# Side-chain changes in a minibinder for a DUF4165 protein

The target was a DUF4165 domain-containing protein from Enterobacteriaceae.

Target sequence (possibly a single domain): MTLNLISGLDRYERVTVTRDSDKKVMYSSVSTKTSVADRIVAADGTEYYGKDMVLPALGEGTFTVVNETLDIRQTVVSTSTYHFIVD

Starting minibinder: PKTRFPLTAIDGKDVEVEIDGDKVTISVDGKKLIYVEGIPSVLQLENEFILKMPAPKDKEVIEDLKKKQNEFIKVRVIGDYLYIYIFVKN

Backbone model:
Amino acid sequence: MTLNLISGLDRYERVTVTRDSDKKVMYSSVSTKTSVADRIVAADGTEYYGKDMVLPALGEGTFTVVNETLDIRQTVVSTSTYHFIVD
Amino acid sequence: PKTRFPLTAIDGKDVEVEIDGDKVTISVDGKKLIYVEGIPSVLQLENEFILKMPAPKDKEVIEDLKKKQNEFIKVRVIGDYLYIYIFVKN
Repeated sequence: MTLNLISGLDRYERVTVTRDSDKKVMYSSVSTKTSVADRIVAADGTEYYGKDMVLPALGEGTFTVVNETLDIRQTVVSTSTYHFIVD
Repeated sequence: PKTRFPLTAIDGKDVEVEIDGDKVTISVDGKKLIYVEGIPSVLQLENEFILKMPAPKDKEVIEDLKKKQNEFIKVRVIGDYLYIYIFVKN
């Protein structure tokens, strides 16, 4: 499965995927810096920039994704969270 | 394995996106509405869920998908990519 993790241009994405049942961190990665090639277009025409991240096999369960957008100094400038189920 | 994203549309209907490798199914209130083949990138914003995948080469597939649009599901082709938008409650 591939997640595209929204941030902004010239930013990094730090993603953490946690299994809800036991809070185990199943995946953690920091992307390369976003560029104009990473554009994704929202329904209202707003352009976002985010790297695709391919997740490893997670097994069955419910998972929470925390995506942290980092500036060039590695400071978190925004955070998003979402959930999915594997079965 | 199958990955499922349970969502609530802006009108309150239950929407589920199911991804099984390159097979994407979108169900509304338990009824399959959209089926498309492609490996999607998944993005969740505050008020919409976005699937981005390489656009199907068959234009009839694209047109059939557009016929499935409604108040909370929109389909667009932008460049070489197919976008499916689902407008959701938060």

All structures and effects on binding described here were computed, and none was tested experimentally.

## 1. E60S

In the presence of E60S, predicted binding to the target appeared essentially unaffected. This position in the binder's first helix made no steady contact with the target as either glutamate or serine, which probably explains the indifference. The starting sequence remained the best design so far.

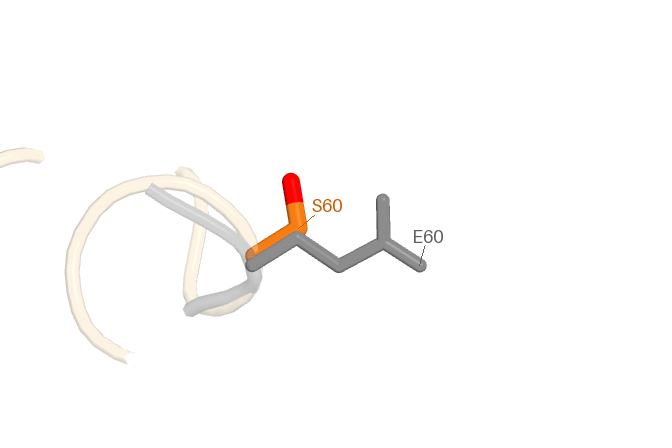
E60S, with the old side chain in gray and the new one in orange; target residues, blue in these close-ups, are too distant to appear here. Here and below, any dashes link polar atoms that lie close in one sampled model; the text follows the consensus of the predictions, so the two can differ.

## 2. I50T+R76H

The interaction between the target and the I50T+R76H variant was predicted to suffer. Binder R76 had rested against target A43 and hydrogen-bonded to its backbone, whereas the shorter histidine made no steady contact. Position 50 only grazed target I40 and V41 with either side chain. Binder V42 also lost its backbone hydrogen bonds to target T2 and N4. The loss of arginine's reach is a plausible cause, but neither change was tested alone, and both were discarded.

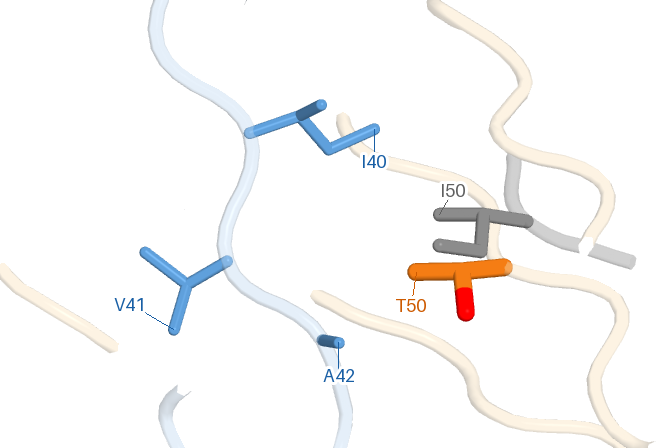
I50T beside target I40, V41 and A42.

## 3. F5L+Y83F

F5L+Y83F was predicted to be unfavorable for binding. Leucine at binder position 5 kept phenylalanine's contacts with target Y82 and F84 but no longer reached M1. Binder Y83 had packed against target I40 and V41 and hydrogen-bonded to the V41 backbone. Phenylalanine lacks the hydroxyl for that bond and only brushed these residues, suggesting that the hydroxyl helped seat the ring. Either change could have contributed, and neither was kept.

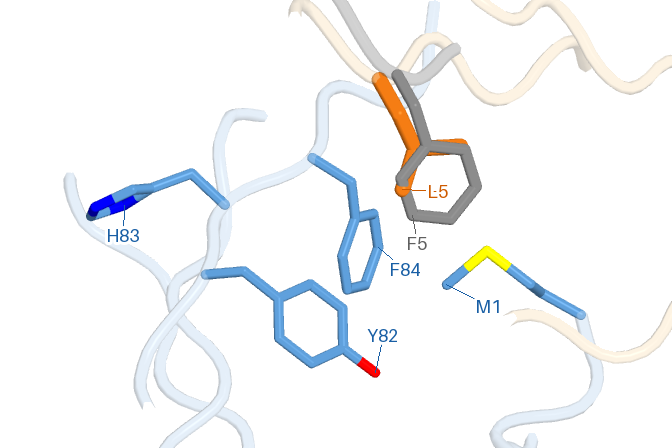
F5L with target M1, Y82, H83 and F84.

## 4. I39K+Q44V

The predicted outcome of I39K+Q44V for engagement of the target was an improvement. Binder position 39, in a loop, had no steady target contact before or after. Valine at 44 kept glutamine's packing against target Y82, and its backbone gained a hydrogen bond to target N67. Target Y82 also gained packing from binder L7 and hydrogen bonds from the backbones of binder L45 and E48, although L45 lost contact with target I6.

Valine favors strands and offers a nonpolar surface to an aromatic ring, so it may have suited this strand position, but the gain cannot be assigned to one change. This candidate became the best design so far, and both changes were carried forward.

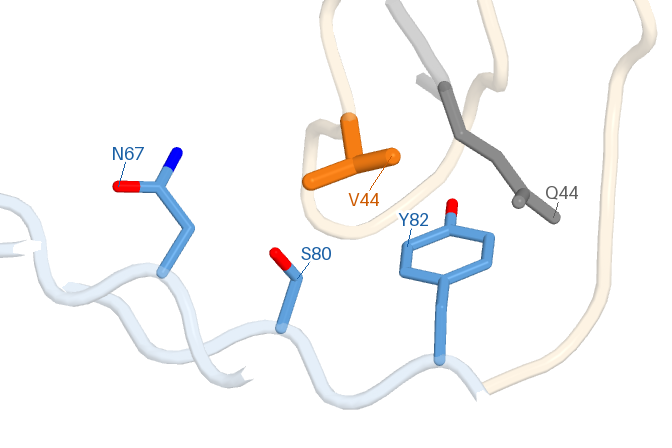
Q44V with target N67, S80 and Y82.

## 5. V42A+Y85L

In the presence of V42A+Y85L, modeled binding appeared diminished. Alanine at binder position 42 still paired with the target backbone but lost valine's packing against target L3. Binder Y85 had lain across target V41, A42 and A43 while hydrogen-bonding to the V41 backbone. Leucine, shorter and without a hydroxyl, kept none of this. Both changes removed nonpolar contact, which may explain the decline, and both were dropped.

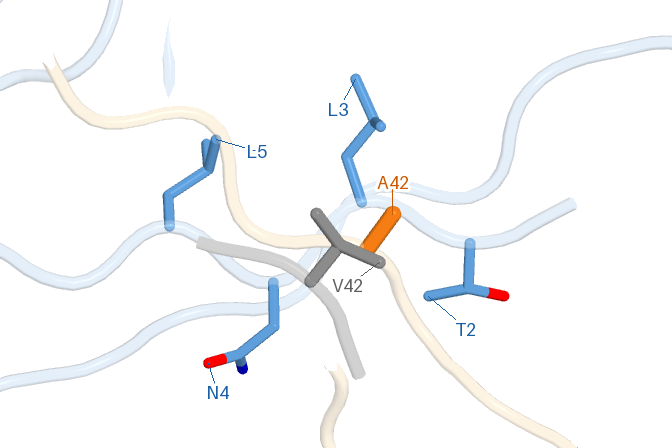
V42A alongside target T2, L3, N4 and L5.

## 6. F49K+Y83I

The interaction between the target and the F49K+Y83I variant was predicted to suffer greatly. Binder F49 had packed against target Y82, and Y83 had engaged target I40 and V41. Neither replacement made steady contact. Isoleucine offers neither tyrosine's reach nor its hydroxyl, so hydrophobicity alone seemed insufficient at 83, though the new lysine may share the blame. The candidate was set aside.

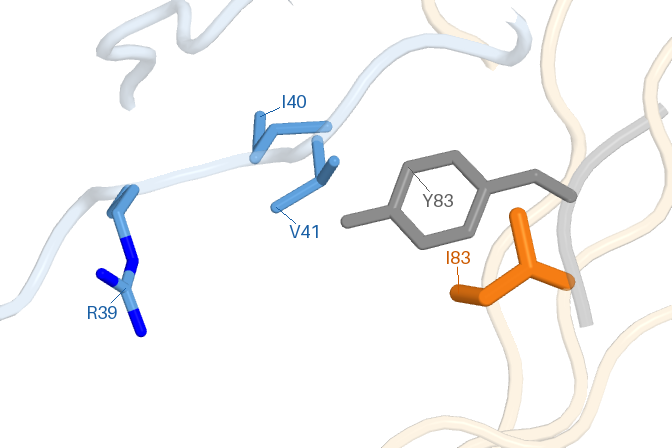
Y83I near target R39, I40 and V41.

## 7. D64N

D64N was predicted to be about neutral for binding. Like position 60, this site lay in the binder's first helix and had no steady target contact with either residue. Removing its negative charge apparently mattered little, and the best design so far was unchanged.

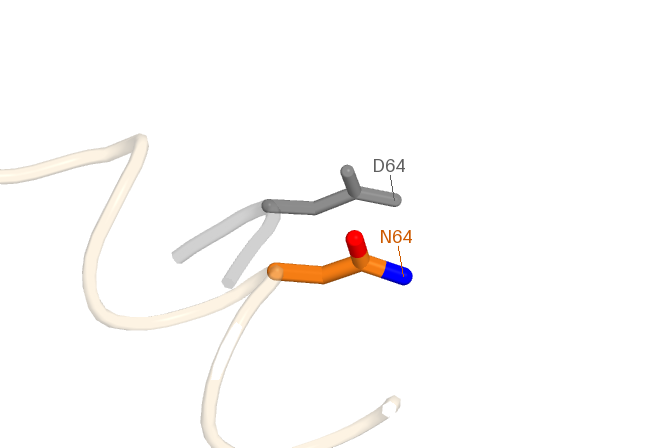
D64N, with no target residue near enough to be drawn.

## 8. F5H+Y85L

The computed outcome of F5H+Y85L for engagement of the target was a large loss. Histidine at binder position 5 kept the contact with target F84 and also touched M1, but its more polar ring may have been a poor match for these nonpolar neighbors. Leucine at 85 again gave up tyrosine's packing on target V41 through A43 and the hydrogen bond to V41. This repetition hinted that Y85 mattered, without isolating its effect. Neither change was retained.

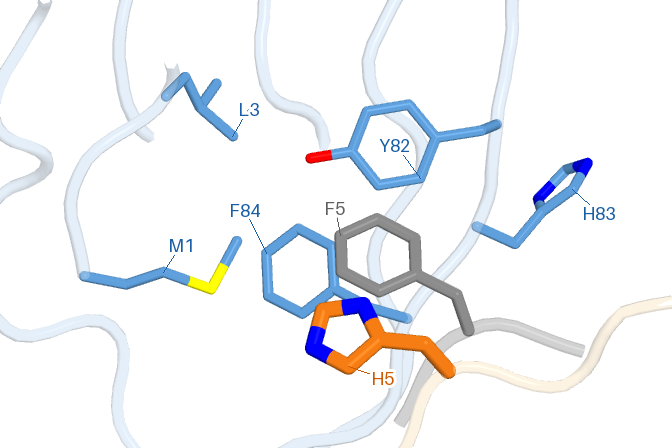
F5H among target M1, L3, Y82, H83 and F84.

## 9. K52M

In the presence of K52M, predicted binding appeared diminished. Binder K52 had laid its hydrocarbon chain against target I40 and hydrogen-bonded to the backbone of target R39. Methionine is similarly long but lacks the amino group, and it lost both interactions. Because this change stood alone, it supported a role for lysine, whose charged tip probably anchored the chain against I40. Lysine was kept.

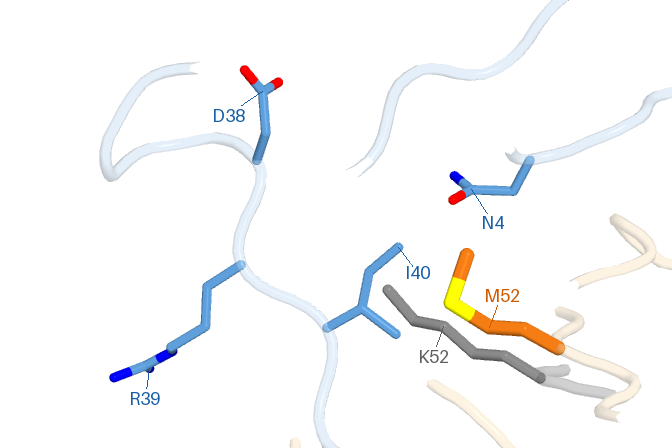
K52M with target N4, D38, R39 and I40.

## 10. E48F+F49V

The modeled interaction between the target and the E48F+F49V variant was largely unaffected. Binder E48 had hydrogen-bonded to the backbone of target A43 and, through its own backbone, to target Y82. Phenylalanine instead packed against target A42 and Y48. Meanwhile, valine at 49 lost the old ring's contact with target Y82. The new packing may have offset the losses, or these contacts may have contributed little. The pair was not adopted.

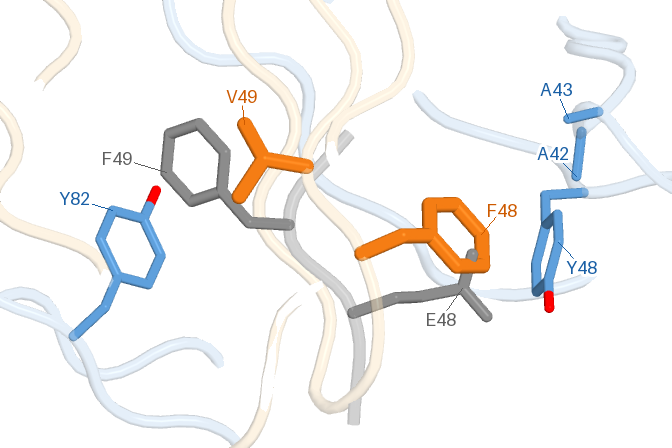
E48F+F49V with target A42, A43, Y48 and Y82.

## 11. R4T+V42S

R4T+V42S was predicted to be strongly unfavorable for binding. Binder R4 had formed a salt bridge with target D87 and packed against target I85, and the short, uncharged threonine did neither. Serine at 42 lost valine's contact with target L3. Both positions kept their backbone pairing, with target I85 and N4 respectively, suggesting that strand pairing needed support from the side chains. Both changes were discarded.

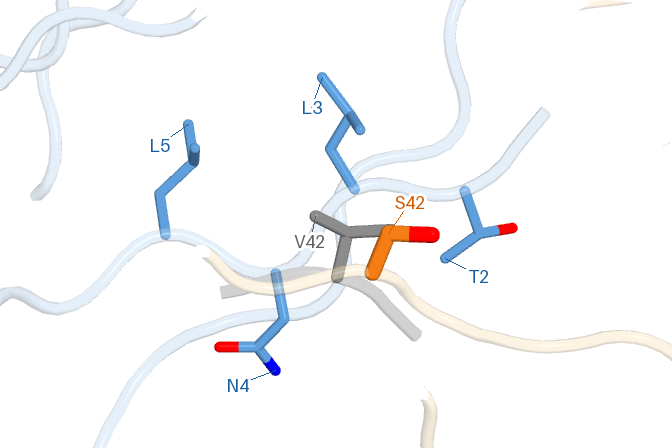
V42S next to target T2, L3, N4 and L5.

## 12. F5M+P40F

The predicted outcome of F5M+P40F for engagement of the target was a loss. Methionine at binder position 5 still touched target F84 and added Y82, while binder F49 lost its contact with Y82. Loop position 40 had no steady target contact with either residue. The contacts gave no clear explanation, though losing the aromatic ring or the loop-stiffening proline could have mattered. The candidate was not pursued.

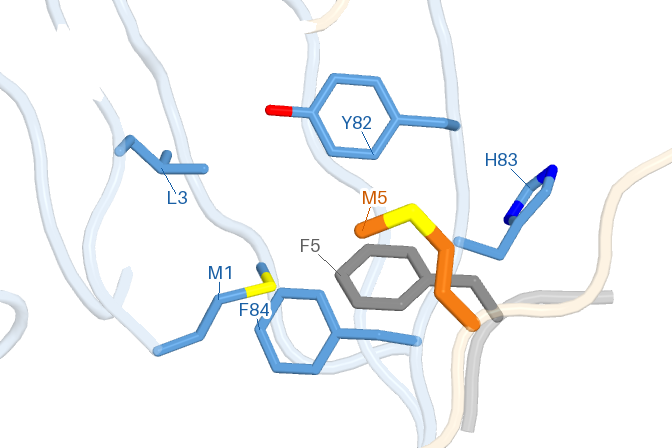
F5M with target M1, L3, Y82, H83 and F84.

## 13. P6Y+E46W

In the presence of P6Y+E46W, computed binding appeared greatly diminished. Tyrosine at binder position 6 packed against target I85 as proline had, but neighboring binder R4 lost its own packing there. In a binder loop, E46 had hydrogen-bonded to target S78, whereas tryptophan only skimmed target Y82. The bulky rings thus added little contact and may have disturbed the fit. Neither was carried forward.

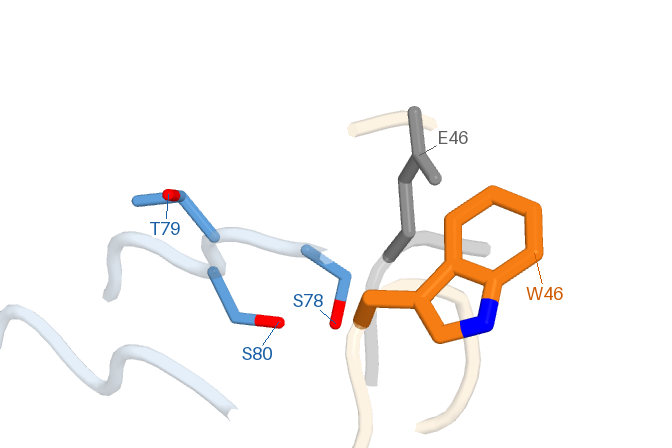
E46W near target S78, T79 and S80.

## 14. L43G

The interaction between the target and the L43G variant was predicted to benefit. Binder L43 had packed against target I6 and I40, while glycine made only glancing contact with target N4 and I6. Elsewhere, binder L45 regained target I6 and binder F5 regained target Y82.

Removing a side chain may have relieved crowding or let the strand settle differently. The contacts alone did not establish this, since the same ones had returned in poorer candidates. Binder L7 and L45 also lost their interactions with target Y82, and V44 its bond to target N67, so these were apparently dispensable. L43G joined I39K+Q44V in the new best design so far.

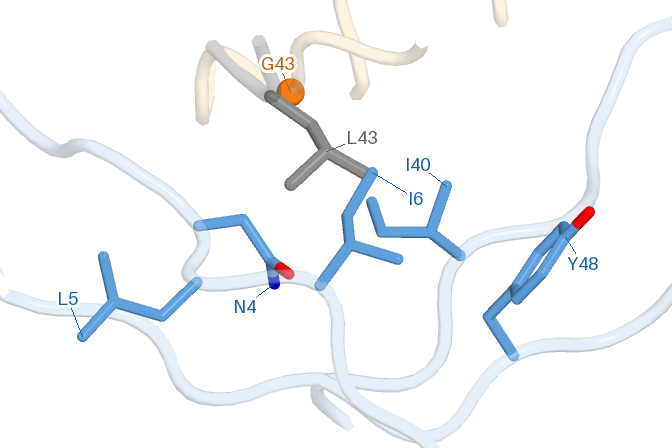
L43G with target N4, L5, I6, I40 and Y48.

## 15. V42T+K52Y

V42T+K52Y was predicted to be unfavorable for binding. Threonine resembles valine in shape but is more polar, and at binder position 42 it lost the packing on target L3 and the backbone pairing with T2, keeping that with N4. Tyrosine at 52 still touched target I40, packed against N4 and hydrogen-bonded to N4 and D52. However, it gave up lysine's bonds to the backbone of target A37 and R39, and binder Y83 lost contact with target I40. The new interactions evidently did not compensate, and both changes were dropped.

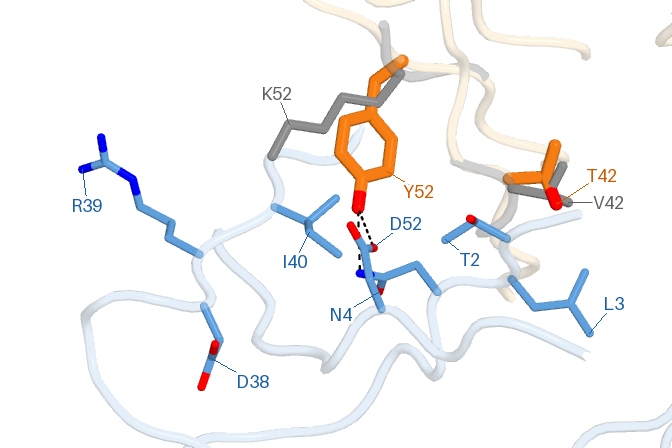
V42T+K52Y with target T2, L3, N4, D38, R39, I40 and D52.

## 16. R4L+S41Y

The modeled outcome of R4L+S41Y for engagement of the target was a large loss. Leucine at binder position 4 preserved both packing and backbone pairing with target I85 but could not form the salt bridge to D87. Tyrosine at 41 replaced serine's hydrogen bond to target D52 with packing against T2 and D52. Each change deprived a target aspartate of a polar partner, a plausible cause that could not be divided between them. The candidate was set aside.

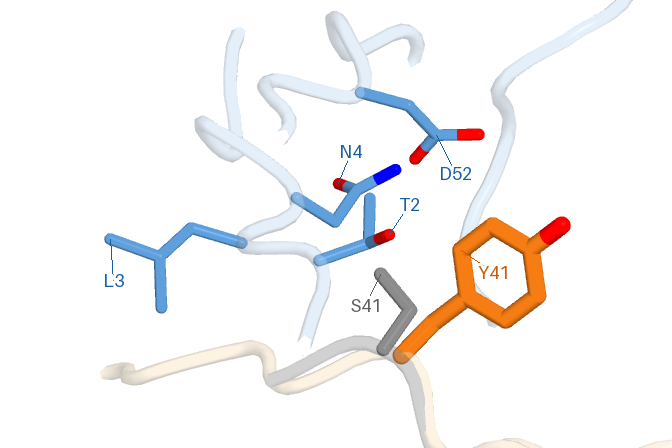
S41Y with target T2, L3, N4 and D52.

## The resulting design

The best design overall carried I39K+L43G+Q44V. It was predicted to bind far better than the starting minibinder, and its interface was modeled with confidence.

Final sequence: PKTRFPLTAIDGKDVEVEIDGDKVTISVDGKKLIYVEGKPSVGVLENEFILKMPAPKDKEVIEDLKKKQNEFIKVRVIGDYLYIYIFVKN

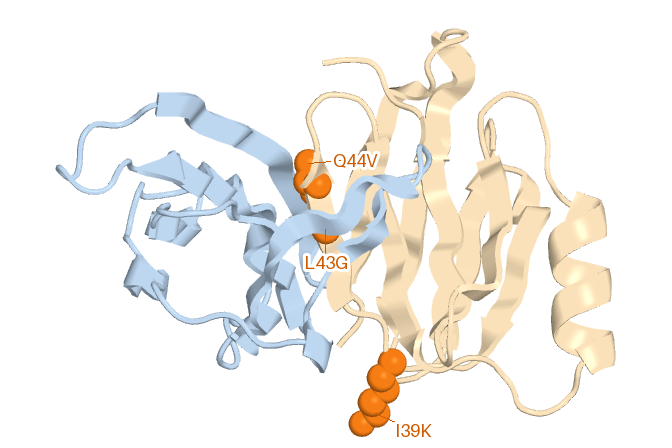
The final complex, with the target in pale blue, the binder in pale orange and the side chains that differ from the start as orange spheres.

## What the predictions favor for this target

The predictions favored backbone pairing at two sites, binder K2 and R4 with target D87 and I85, and binder V42 with target T2 and N4. Around these, they favored arginine at 4 for target D87, phenylalanine at 5 for target M1, Y82 and F84, a small hydrogen-bonding serine at 41 for target D52, and nonpolar valine at 42 for target L3. Glycine was preferred to leucine at 43, with V44 and L45 covering target Y82, I6 and Y48.

Along target A37 through A43, the models favored side chains that both pack and hydrogen-bond to the backbone: lysine at binder position 52 and tyrosine at 83 and 85. Only positions 43 and 52 among these were changed alone, so the other preferences are less certain.

The predictions argued against removing those polar tips, making position 42 smaller or more polar, or adding bulky rings without regard to the hydrogen bonds they replace, as at 41 and 46. The changes tried at binder helix positions 60 and 64, away from the target, offered no predicted gain.